A minibinder against a PAP2 phosphoesterase, edit by edit

The target is a PAP2 family phosphoesterase from the bacterium Vibrio penaeicida, and the sequence used may be one domain of the full protein. Enzymes of this family remove phosphate groups from their substrates. The binder is a minibinder of 65 residues. Every structure, contact and gain or loss described here is a computational estimate, and none was measured in a laboratory.

Target sequence: MKISLPLAVMVSSLATFQAQAKNEALETYGDIAQIGIPLTAAMISWYKEDTEGLIQLTEGALYNALATHSIKFAVNAERPNGGDHSFPSGHTSAATQGAAYLQFRYGSAYGIPAYGAAALVGYSRVDANHHYWRDVIAGMALATGVQYAVTELGYSITVLRRKCAFKAECTTHSTMTSLSTG

Starting binder sequence: DTIKRKIINILLGITSFLQIIVIIEYEERERRRRGPISERERERYERIRYILRFIQILLINALFA

Structure prediction before any mutation:
């Protein structure tokens, strides 16, 4: 009767607190994983002694960050929480850049789990009312496209360095270098 | 929030300091070296330099994310 009413309020308050704690954990995951996923990619490349990979990872991070923030500034879309610079999602773009690098450099054994973790980052942003799903999907597509251009299409200084190491493929630089020393 | 941003700025300072030390160490070794730098040694310094740059990019991006 009277005792059961205060108990019901206490139980409801505890359930609300637990649900709130889970939502805060998810948002914290997103904040950490936007750094953690790309950093894990760097550590894997470090362990593999993959110097070319680390350069491509860094180039992709720079180009993706510049593209993401340029679009944010130019579009200046409104967020679900009333903030600005909603499109595209920065957390999701950064996390996906790491996942895309792992996918393109080392294959699906690394890429699939990393993309799963990056998708969860995107979900954490929508759940916390920081972004719409369109912002998340666009961030993932942008990061994937930028990293694909760097790692698979060869828009990277590592490809230029490799070509200059072969005389036949970098005749102008190789010829000038030989003439200079000769 | 404010605490997270302070931590990120501290980490940016640390990584910038480390990058300066790495550059100085590399140039000191190159100046004192009597032979050419091995490809393996050059690649190791490049990995260190690029991972520090990469960490800096991540931290700056997190400030504006």
């Amino acid at each position: 009767m009277k005792i059961s009413l205060p108990l019901a309020v206490m139980v409801s308050s505890l359930a609300t607190f637990q649900a709130q704690a889970k939502n805060e954990a998810l948002e914290t995951y997103g904040d950490i994983a936007q750094i953690g996923i790309p950093l894990t990619a760097a550590m894997i490349s470090w362990y593999k002694e993959d110097t070319e990979g680390l350069i491509q990872l860094t180039e992709g991070a720079l180009y993706n960050a510049l593209a993401t923030h340029s679009i944010k500034f130019a579009v200046n879309a409104e967020r679900p929480n009333g903030g600005d610079h909603s499109f595209p999602s920065g957390h999701t773009s950064a996390a996906t850049q790491g996942a895309a690098y792992l996918q393109f450099r080392y294959g699906s054994a690394y890429g699939i789990p990393a993309y799963g973790a990056a998708a969860l980052v995107g979900y954490s942003r929508v759940d916390a009312n920081h972004h719409y799903w369109r912002d998340v999907i666009a961030g993932m597509a942008l990061a994937t496209g930028v990293q694909y251009a760097v790692t698979e299409l060869g828009y990277s200084i590592t490809v230029l360095r490799r070509k200059c190491a072969f005389k036949a493929e970098c005749t102008t630089h190789s010829t000038m270098t030989s003439l200079s020393t000769g | 929030d404010t605490i997270k941003r302070k931590i990120i700025n501290i980490l940016l300072g640390i990584t910038s300091f480390l990058q300066i030390i790495v550059i100085i160490e590399y140039e000191e070794r190159e100046r004192r070296r009597r032979g050419p730098i091995s490809e393996r040694e050059r690649e190791r310094y490049e990995r260190i330099r690029y991972i520090l740059r990469f960490i800096q990019i991540l931290l700056i991006n997190a400030l504006f994310a």

The site on the target is built mostly from helices and changes character along its length. Its middle is greasy, lined by I35, P38, L39, A42, W46, L54, I55, L57, A61 and L62, with T58 among them. One end is polar, with H69, G90, H91 and S93 close together. Elsewhere the site offers E49 and T51, and charged partners in D31 and R161.

The starting binder met this surface mainly with its second helix. Its Y50, I51, F54, I55, I57 and L58 lay against the greasy middle, with F54 reaching the target's P38, A42, L57, T58 and A61. Around them, the binder's E46 formed a salt bridge with the target's R161, R47 hydrogen-bonded to T51, N61 hydrogen-bonded to H69, and K4, on the first helix, paired with D31. Each design below was compared with the parent, meaning the best design so far, and its edits were kept only if it replaced that parent.

Y50K/F64L was a much poorer predicted binder than the parent, so neither edit was kept. Y50 sits on the second helix, where its side chain had rested against the target's I55 and T58 while its backbone hydrogen-bonded to T58. K50 still touched I55, but it lost T58 altogether, and its side chain hydrogen-bonded to the backbone of the target's G182 instead. At the end of the same helix, F64 had only grazed H69, and L64 made a fuller contact there. The visible losses were therefore at position 50, perhaps because a charged, flexible lysine is a weak substitute for an aromatic ring on a greasy patch. The pair was tested together, so the blame cannot be assigned for certain.

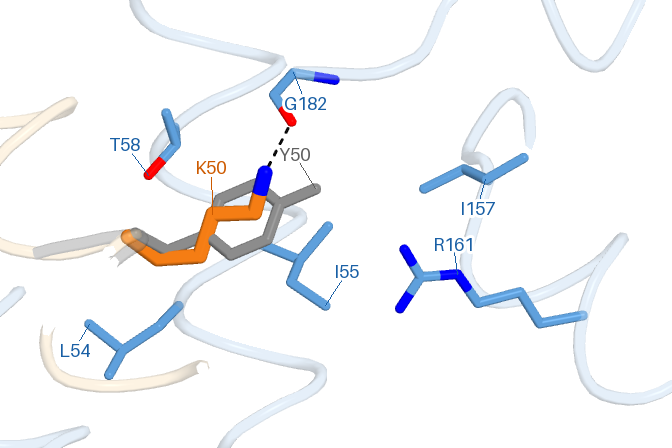
Close-up of Y50K, with the old side chain in gray, the new one in orange and target residues, including I55, T58 and G182, in blue. In every panel, a dashed line is a polar contact in that particular model; only those that persist from model to model count as bonds in the text.

I55L/N61V was predicted to destabilize the complex severely, and the parent stayed in place. In the parent, I55 lay against the target's L39, and N61, further along the helix, hydrogen-bonded to H69. The modelling gave no trustworthy placement for the edited binder, so there are no new contacts to compare. One plausible factor is that valine's side chain cannot form a hydrogen bond, leaving H69 without its partner. I55L swaps one greasy residue for another of the same size, yet its share of the loss remains unknown.

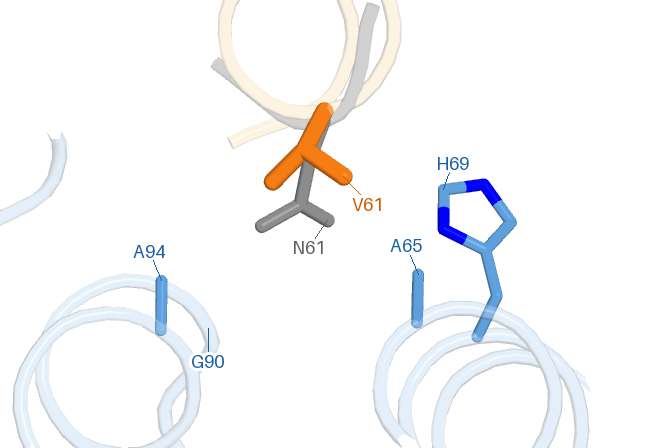
Close-up of N61V, with the target's A65, H69, G90 and A94.

With R47I/A65P, the modelled interface deteriorated, and the parent was retained. R47 had lain across the target's W46, E49, T51 and L54 and hydrogen-bonded to T51. I47 kept the contacts with W46, T51 and L54 but lost both E49 and the hydrogen bond. At the binder's last residue, A65 had only brushed the target, whereas P65 gained a hydrogen bond from its backbone to R79. There were shifts nearby too: the binder's Y50 and I51 both reached the target's L54, while I48 left W46, I51 left A42, and Y50 lost its backbone hydrogen bond to T58. Isoleucine's lack of charge and polarity probably mattered beside E49 and T51, though the proline may have contributed.

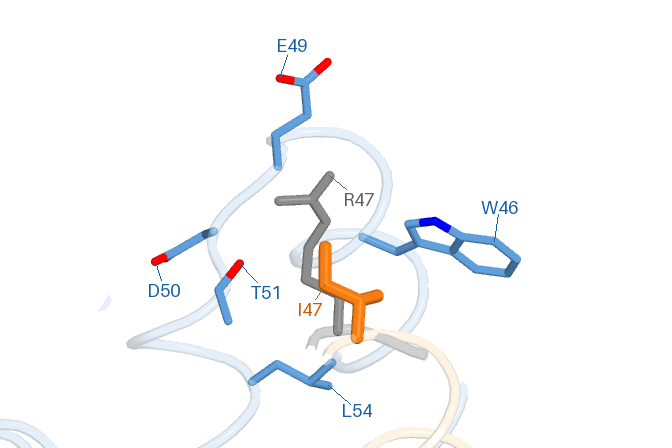
Close-up of R47I, with the target's W46, E49, D50, T51 and L54.

L59V/A62S was a poorer predicted binder, and it was not carried forward. L59 had no steady contact with the target, and neither did V59. A62 had touched the target's I35, and S62 still did. Elsewhere, the binder's F64 gained contact with H69, while K4 lost its salt bridge with D31. That lost charge pair is the one visible cost, but it lies away from both edits, and the contacts do not really explain the result.

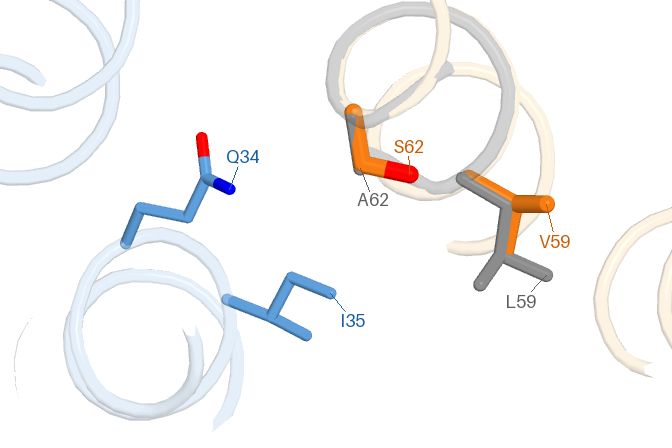
Close-up of L59V and A62S, with the target's Q34 and I35.

For I51A/F54K, the modelled interface deteriorated badly, and the parent remained. Both positions face the greasy middle of the site. I51 had touched the target's A42, M43 and W46, and F54 had filled the space between P38, A42, L57, T58 and A61. The edited binder could not be placed reliably, so its contacts are unknown. A likely reason is that the pair removed greasy bulk at one position and put a positive charge among greasy residues at the other. Which edit did more harm cannot be told.

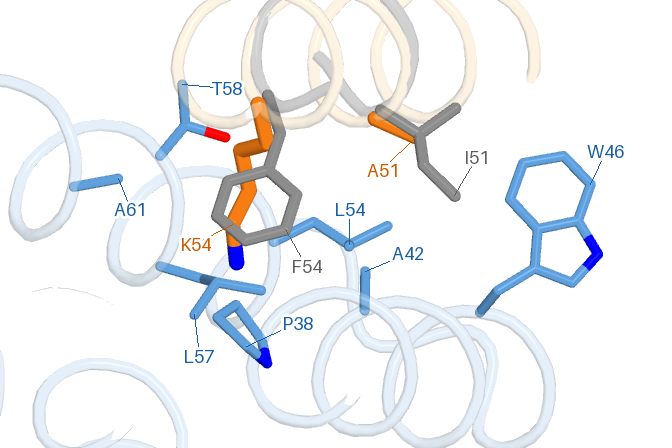
Close-up of I51A and F54K, with the variant laid onto the earlier design's pose and target residues including P38, A42, W46, L57, T58 and A61.

R44Y/A65Q was a better predicted binder than the parent and replaced it, so both edits were carried forward. R44, near the start of the second helix's contact region, had made no steady contact, whereas Y44 settled against the target's W46. At the other end, A65 had only brushed its surroundings. Q65 lay against G90 and H91, and its side chain hydrogen-bonded to the backbone of H91. There was a price in the greasy middle, where the binder's L58 lost L39 and A62 lost I35. The improvement may reflect an aromatic ring meeting W46 and a polar side chain meeting the polar end of the site, but the two edits were never separated.

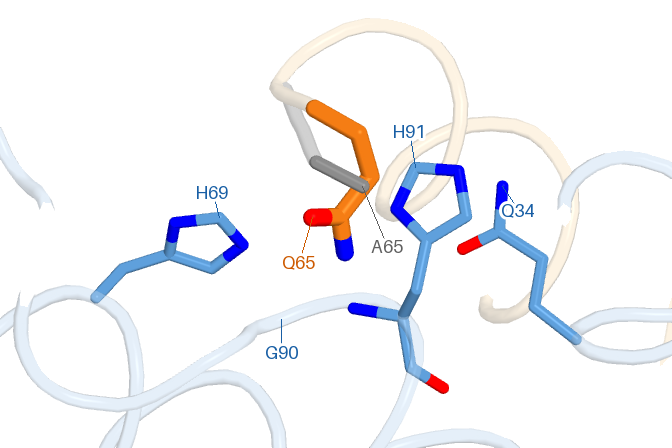
Close-up of A65Q, with the target's Q34, H69, G90 and H91.

R49A/F64M was predicted to bind about as well as the new parent, and it was not adopted. R49 had no steady contact, and A49 only grazed the target's L179. F64 had skimmed H69, and M64 made a fuller contact with it. The binder's E43 also gained packing and a hydrogen bond with T51, while Q65 lost its hydrogen bond to the backbone of H91. These gains and losses may simply have offset each other.

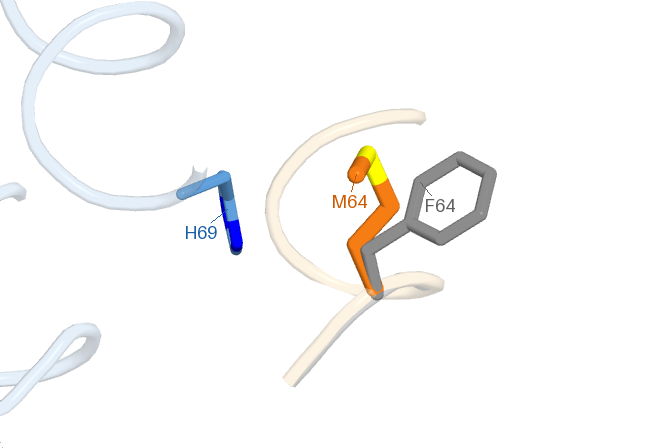
Close-up of F64M, with the target's H69.

E43I/F54L left the predicted binding essentially unchanged, and the parent stayed. E43 had barely met the target's T51, while I43 rested firmly against it. The smaller L54 kept the target's L57 and T58 but gave up P38, A42 and A61. Neighbouring binder residues took up some of the slack, with Y50 reaching the target's L54 and L58 reaching I35 and L39. Leucine is smaller than phenylalanine but still greasy, which may be why the exchange was tolerated here.

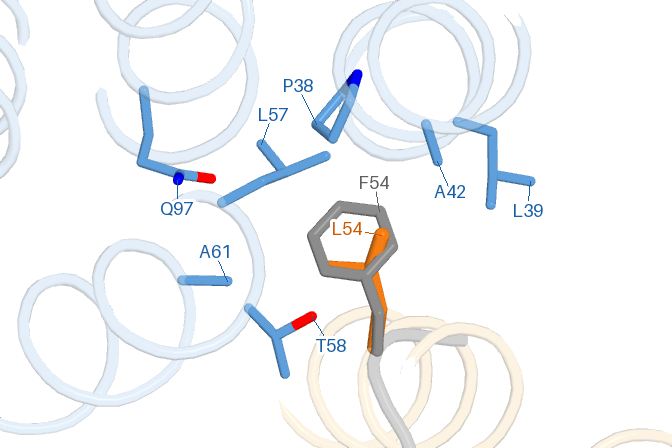
Close-up of F54L, with target residues including P38, A42, L57, T58 and A61.

E43L/F54Q was predicted to destabilize the complex by a large margin, and the parent was kept. The starting contacts were those just described: a faint touch on T51 from E43, and broad greasy packing from F54. No dependable pose emerged for the edited binder, so nothing can be said about where L43 or Q54 would lie. A greasy residue at 43 had been tolerated in E43I/F54L, which makes the polar glutamine at 54 the likelier problem in a greasy pocket. That is an inference across two pairs, not a clean separation.

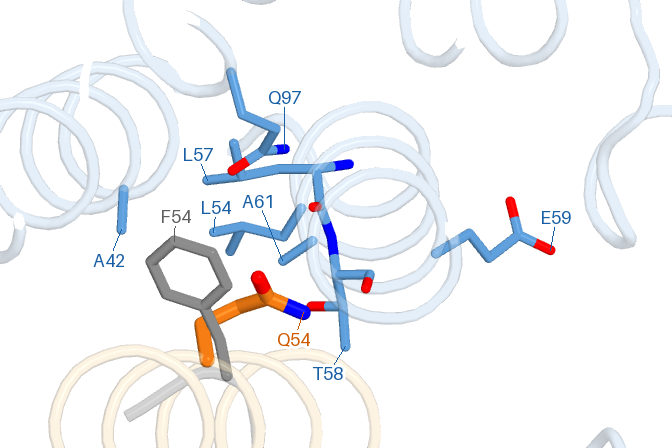
Close-up of F54Q, with the variant laid onto the earlier design's pose and target residues including A42, L57, T58 and A61.

E43N/I55M was neither a better nor a poorer predicted binder, so the parent did not change. N43 brushed T51 much as E43 had, and M55 kept I55's contact with the target's L39. The binder's A62 also regained I35. Methionine is greasy like isoleucine, which probably explains why the contact with L39 survived.

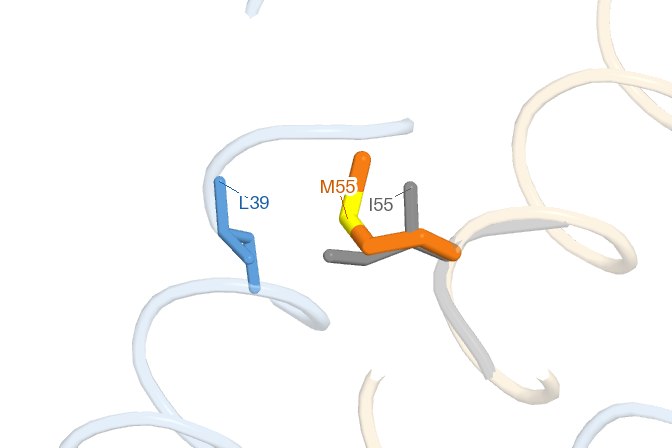
Close-up of I55M, with the target's L39.

With Y50F/N61D, the modelled interface neither improved nor deteriorated appreciably, and the edits were dropped. F50 held the same contacts with the target's I55 and T58, and its backbone hydrogen-bonded to T58. D61 kept the hydrogen bond to H69 and added contact with A65. Phenylalanine retains tyrosine's aromatic ring without its hydroxyl, so the ring may be the part that matters at position 50.

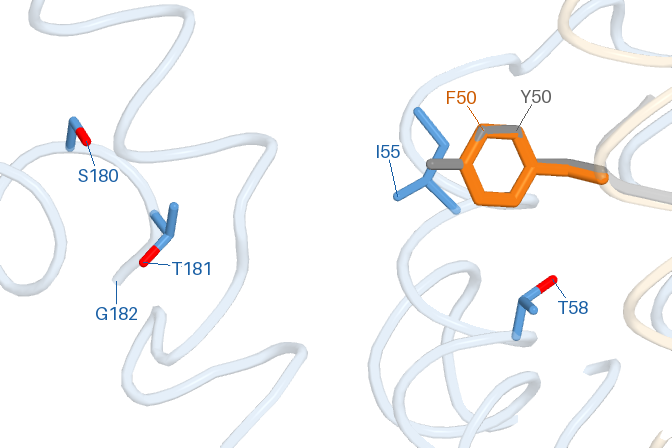
Close-up of Y50F, with target residues including I55, T58 and G182.

R49F/I55M also came out level with the parent, by prediction, and was set aside. F49 made no steady contact, just as R49 had made none, and M55 again rested on the target's L39. With one position away from the interface and the other keeping its greasy contact, little change is a reasonable result.

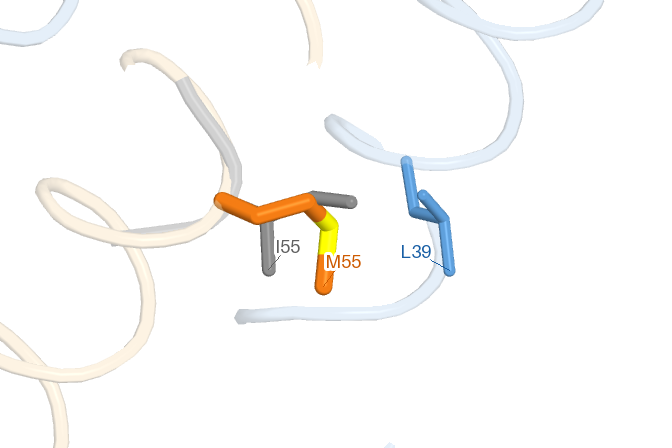
Close-up of I55M in the design that also carried R49F, with the target's L39.

I51V/F54L was predicted to leave the stability of the complex about where it was, and the parent held. V51 exchanged the target's A42 and M43 for W46 and L54. L54 on the binder again kept the target's L57 and T58 while losing P38, A42 and A61. The binder's L58 gained I35 and L39, and N61 gained A65, but Q65 lost its hydrogen bond to the backbone of H91. Both replacements were smaller yet still greasy, which may have let the neighbours close in around them.

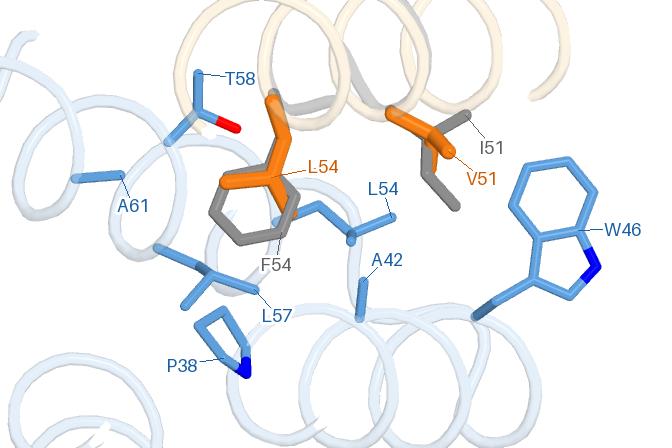
Close-up of I51V and F54L, with target residues including P38, A42, W46, L54, L57, T58 and A61.

R42Y/N61H was predicted to stabilize the complex relative to the parent, and it became the new parent with both edits kept. R42 had made no steady contact, and Y42 only grazed the target's R161. The change at 61 was far more extensive. N61 had offered a hydrogen bond to H69, whereas H61 lay against A65, T68, H69, G90 and A94. Its side chain hydrogen-bonded to H69, S93 and the backbone of G90, and its own backbone hydrogen-bonded to H69. Elsewhere, E43 gained a hydrogen bond to T51, and the backbone of F64 gained one to H69. Histidine's polar aromatic ring probably suits this pocket by combining packing with hydrogen bonding, although R42Y was present too.

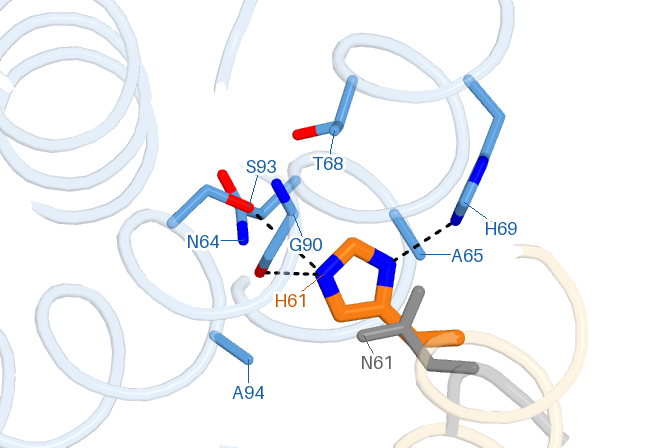
Close-up of N61H, with target residues including A65, T68, H69, G90, S93 and A94.

E46W/Q65R was a far poorer predicted binder, and the parent was kept. The binder's E46 had touched T51 and formed a salt bridge with R161. Its replacement, a tryptophan, touched only the target's I55. Q65 had hydrogen-bonded to Q34 and to the backbone of H91 while resting on G90 and H91. R65 lost all of that and kept only a hydrogen bond from its backbone to K72. The backbone hydrogen bond from the binder's H61 to H69 disappeared as well. Tryptophan has no charge to pair with R161, a likely part of the loss, but the arginine's share cannot be ruled out.

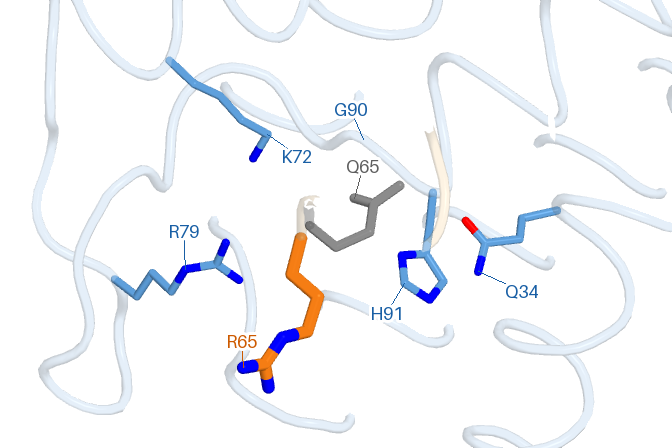
Close-up of Q65R, with the target's Q34, K72, R79, G90 and H91.

With H61Y/A62H, the modelled interface deteriorated sharply, and neither edit was retained. Y61 still lay against A65, T68, H69, G90 and A94, and its side chain still hydrogen-bonded to the backbone of G90. What it lost were the hydrogen bonds to H69 and S93, including the one from its own backbone to H69. A62 had lightly touched Q34 and I35, and H62 hydrogen-bonded to Q34. Around them, F54 and L58 gained the target's L39, I55 lost it, and F64 lost its backbone hydrogen bond to H69. Tyrosine is aromatic like histidine but seems unable to satisfy the same polar partners, though the bulkier residue at 62 may also have hurt.

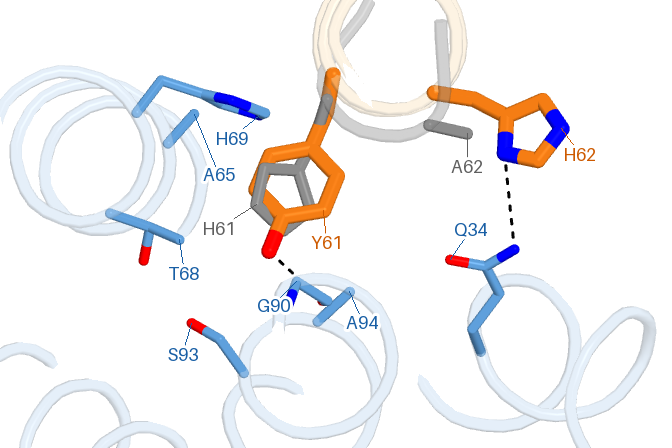
Close-up of H61Y and A62H, with target residues including Q34, A65, H69, G90 and S93.

Y44F/I48D was predicted to destabilize the complex strongly, and the parent stood. Y44 and I48 had both rested against the target's W46, and neither F44 nor D48 made any steady contact. The binder's R40 gained a salt bridge with E49, and the side chain of R47 hydrogen-bonded to the backbone of W46. In exchange, R47 lost its contact with E49 and its hydrogen bond to T51, and E43 lost its own hydrogen bond to T51. A charged aspartate is a poor match for the broad, greasy face of W46, which may account for part of the drop. Why phenylalanine also lost its contact is not clear.

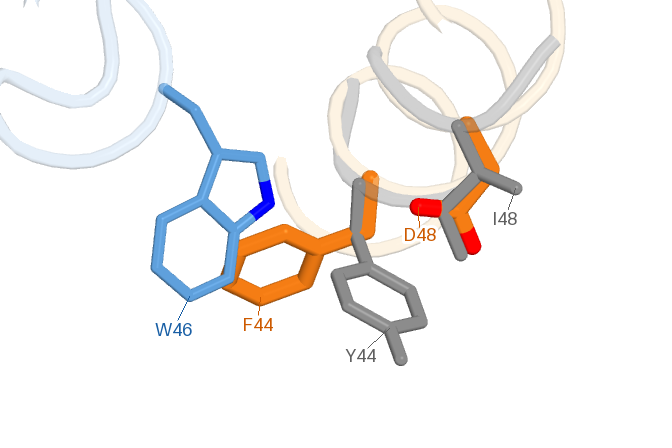
Close-up of Y44F and I48D, with the target's W46.

The best design overall was therefore the parent that carried R42Y, R44Y, N61H and A65Q together. It was a better predicted binder than the starting design, and its modelled interface was a confident one.

Best binder sequence: DTIKRKIINILLGITSFLQIIVIIEYEERERRRRGPISEREYEYYERIRYILRFIQILLIHALFQ

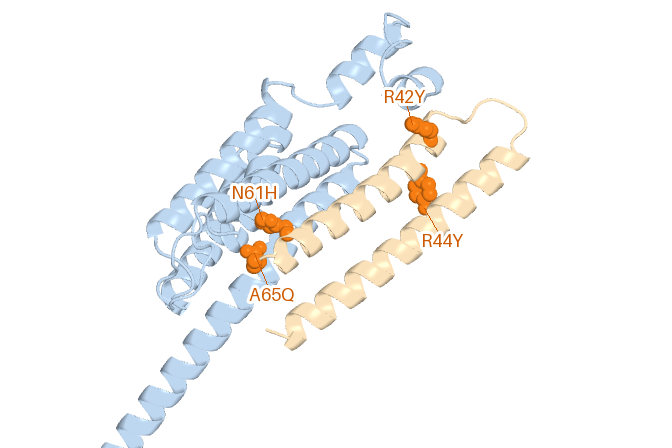
The whole complex, with the target in pale blue, the binder in pale orange, and the side chains that differ from the start shown as orange spheres.

Taken together, the predictions favor a binder helix that is greasy in the middle and polar towards its ends. In the middle, positions 50, 51, 54, 55, 57 and 58 carry the contact with the target's greasy groove. Position 50 appears to want an aromatic ring, since phenylalanine was tolerated while lysine appeared in a much poorer pair. Position 54 wants a greasy side chain: leucine held level in two different pairs, while lysine and glutamine each came in pairs that gave no reliable pose. Position 55 accepted methionine twice, and position 51 accepted valine.

Around that core, specific polar partners seem worth keeping. Glutamate at 46 can pair with the target's R161, and arginine at 47 can reach E49 and T51. Tyrosine at 44 and isoleucine at 48 both meet the target's W46. At the far end, histidine at 61 combines packing with hydrogen bonds around H69, G90 and S93. Asparagine and aspartate there kept a hydrogen bond to H69, while valine and tyrosine came in much poorer pairs. Glutamine at 65 suits Q34, G90 and H91.

What the predictions advise against is charge or polarity in the greasy middle, and the loss of the polar partners at either end. Positions 43 and 49 look forgiving, since several different side chains there left the prediction level. Because every design changed two positions at once, these are leads rather than settled rules, and single edits would be the natural way to test them.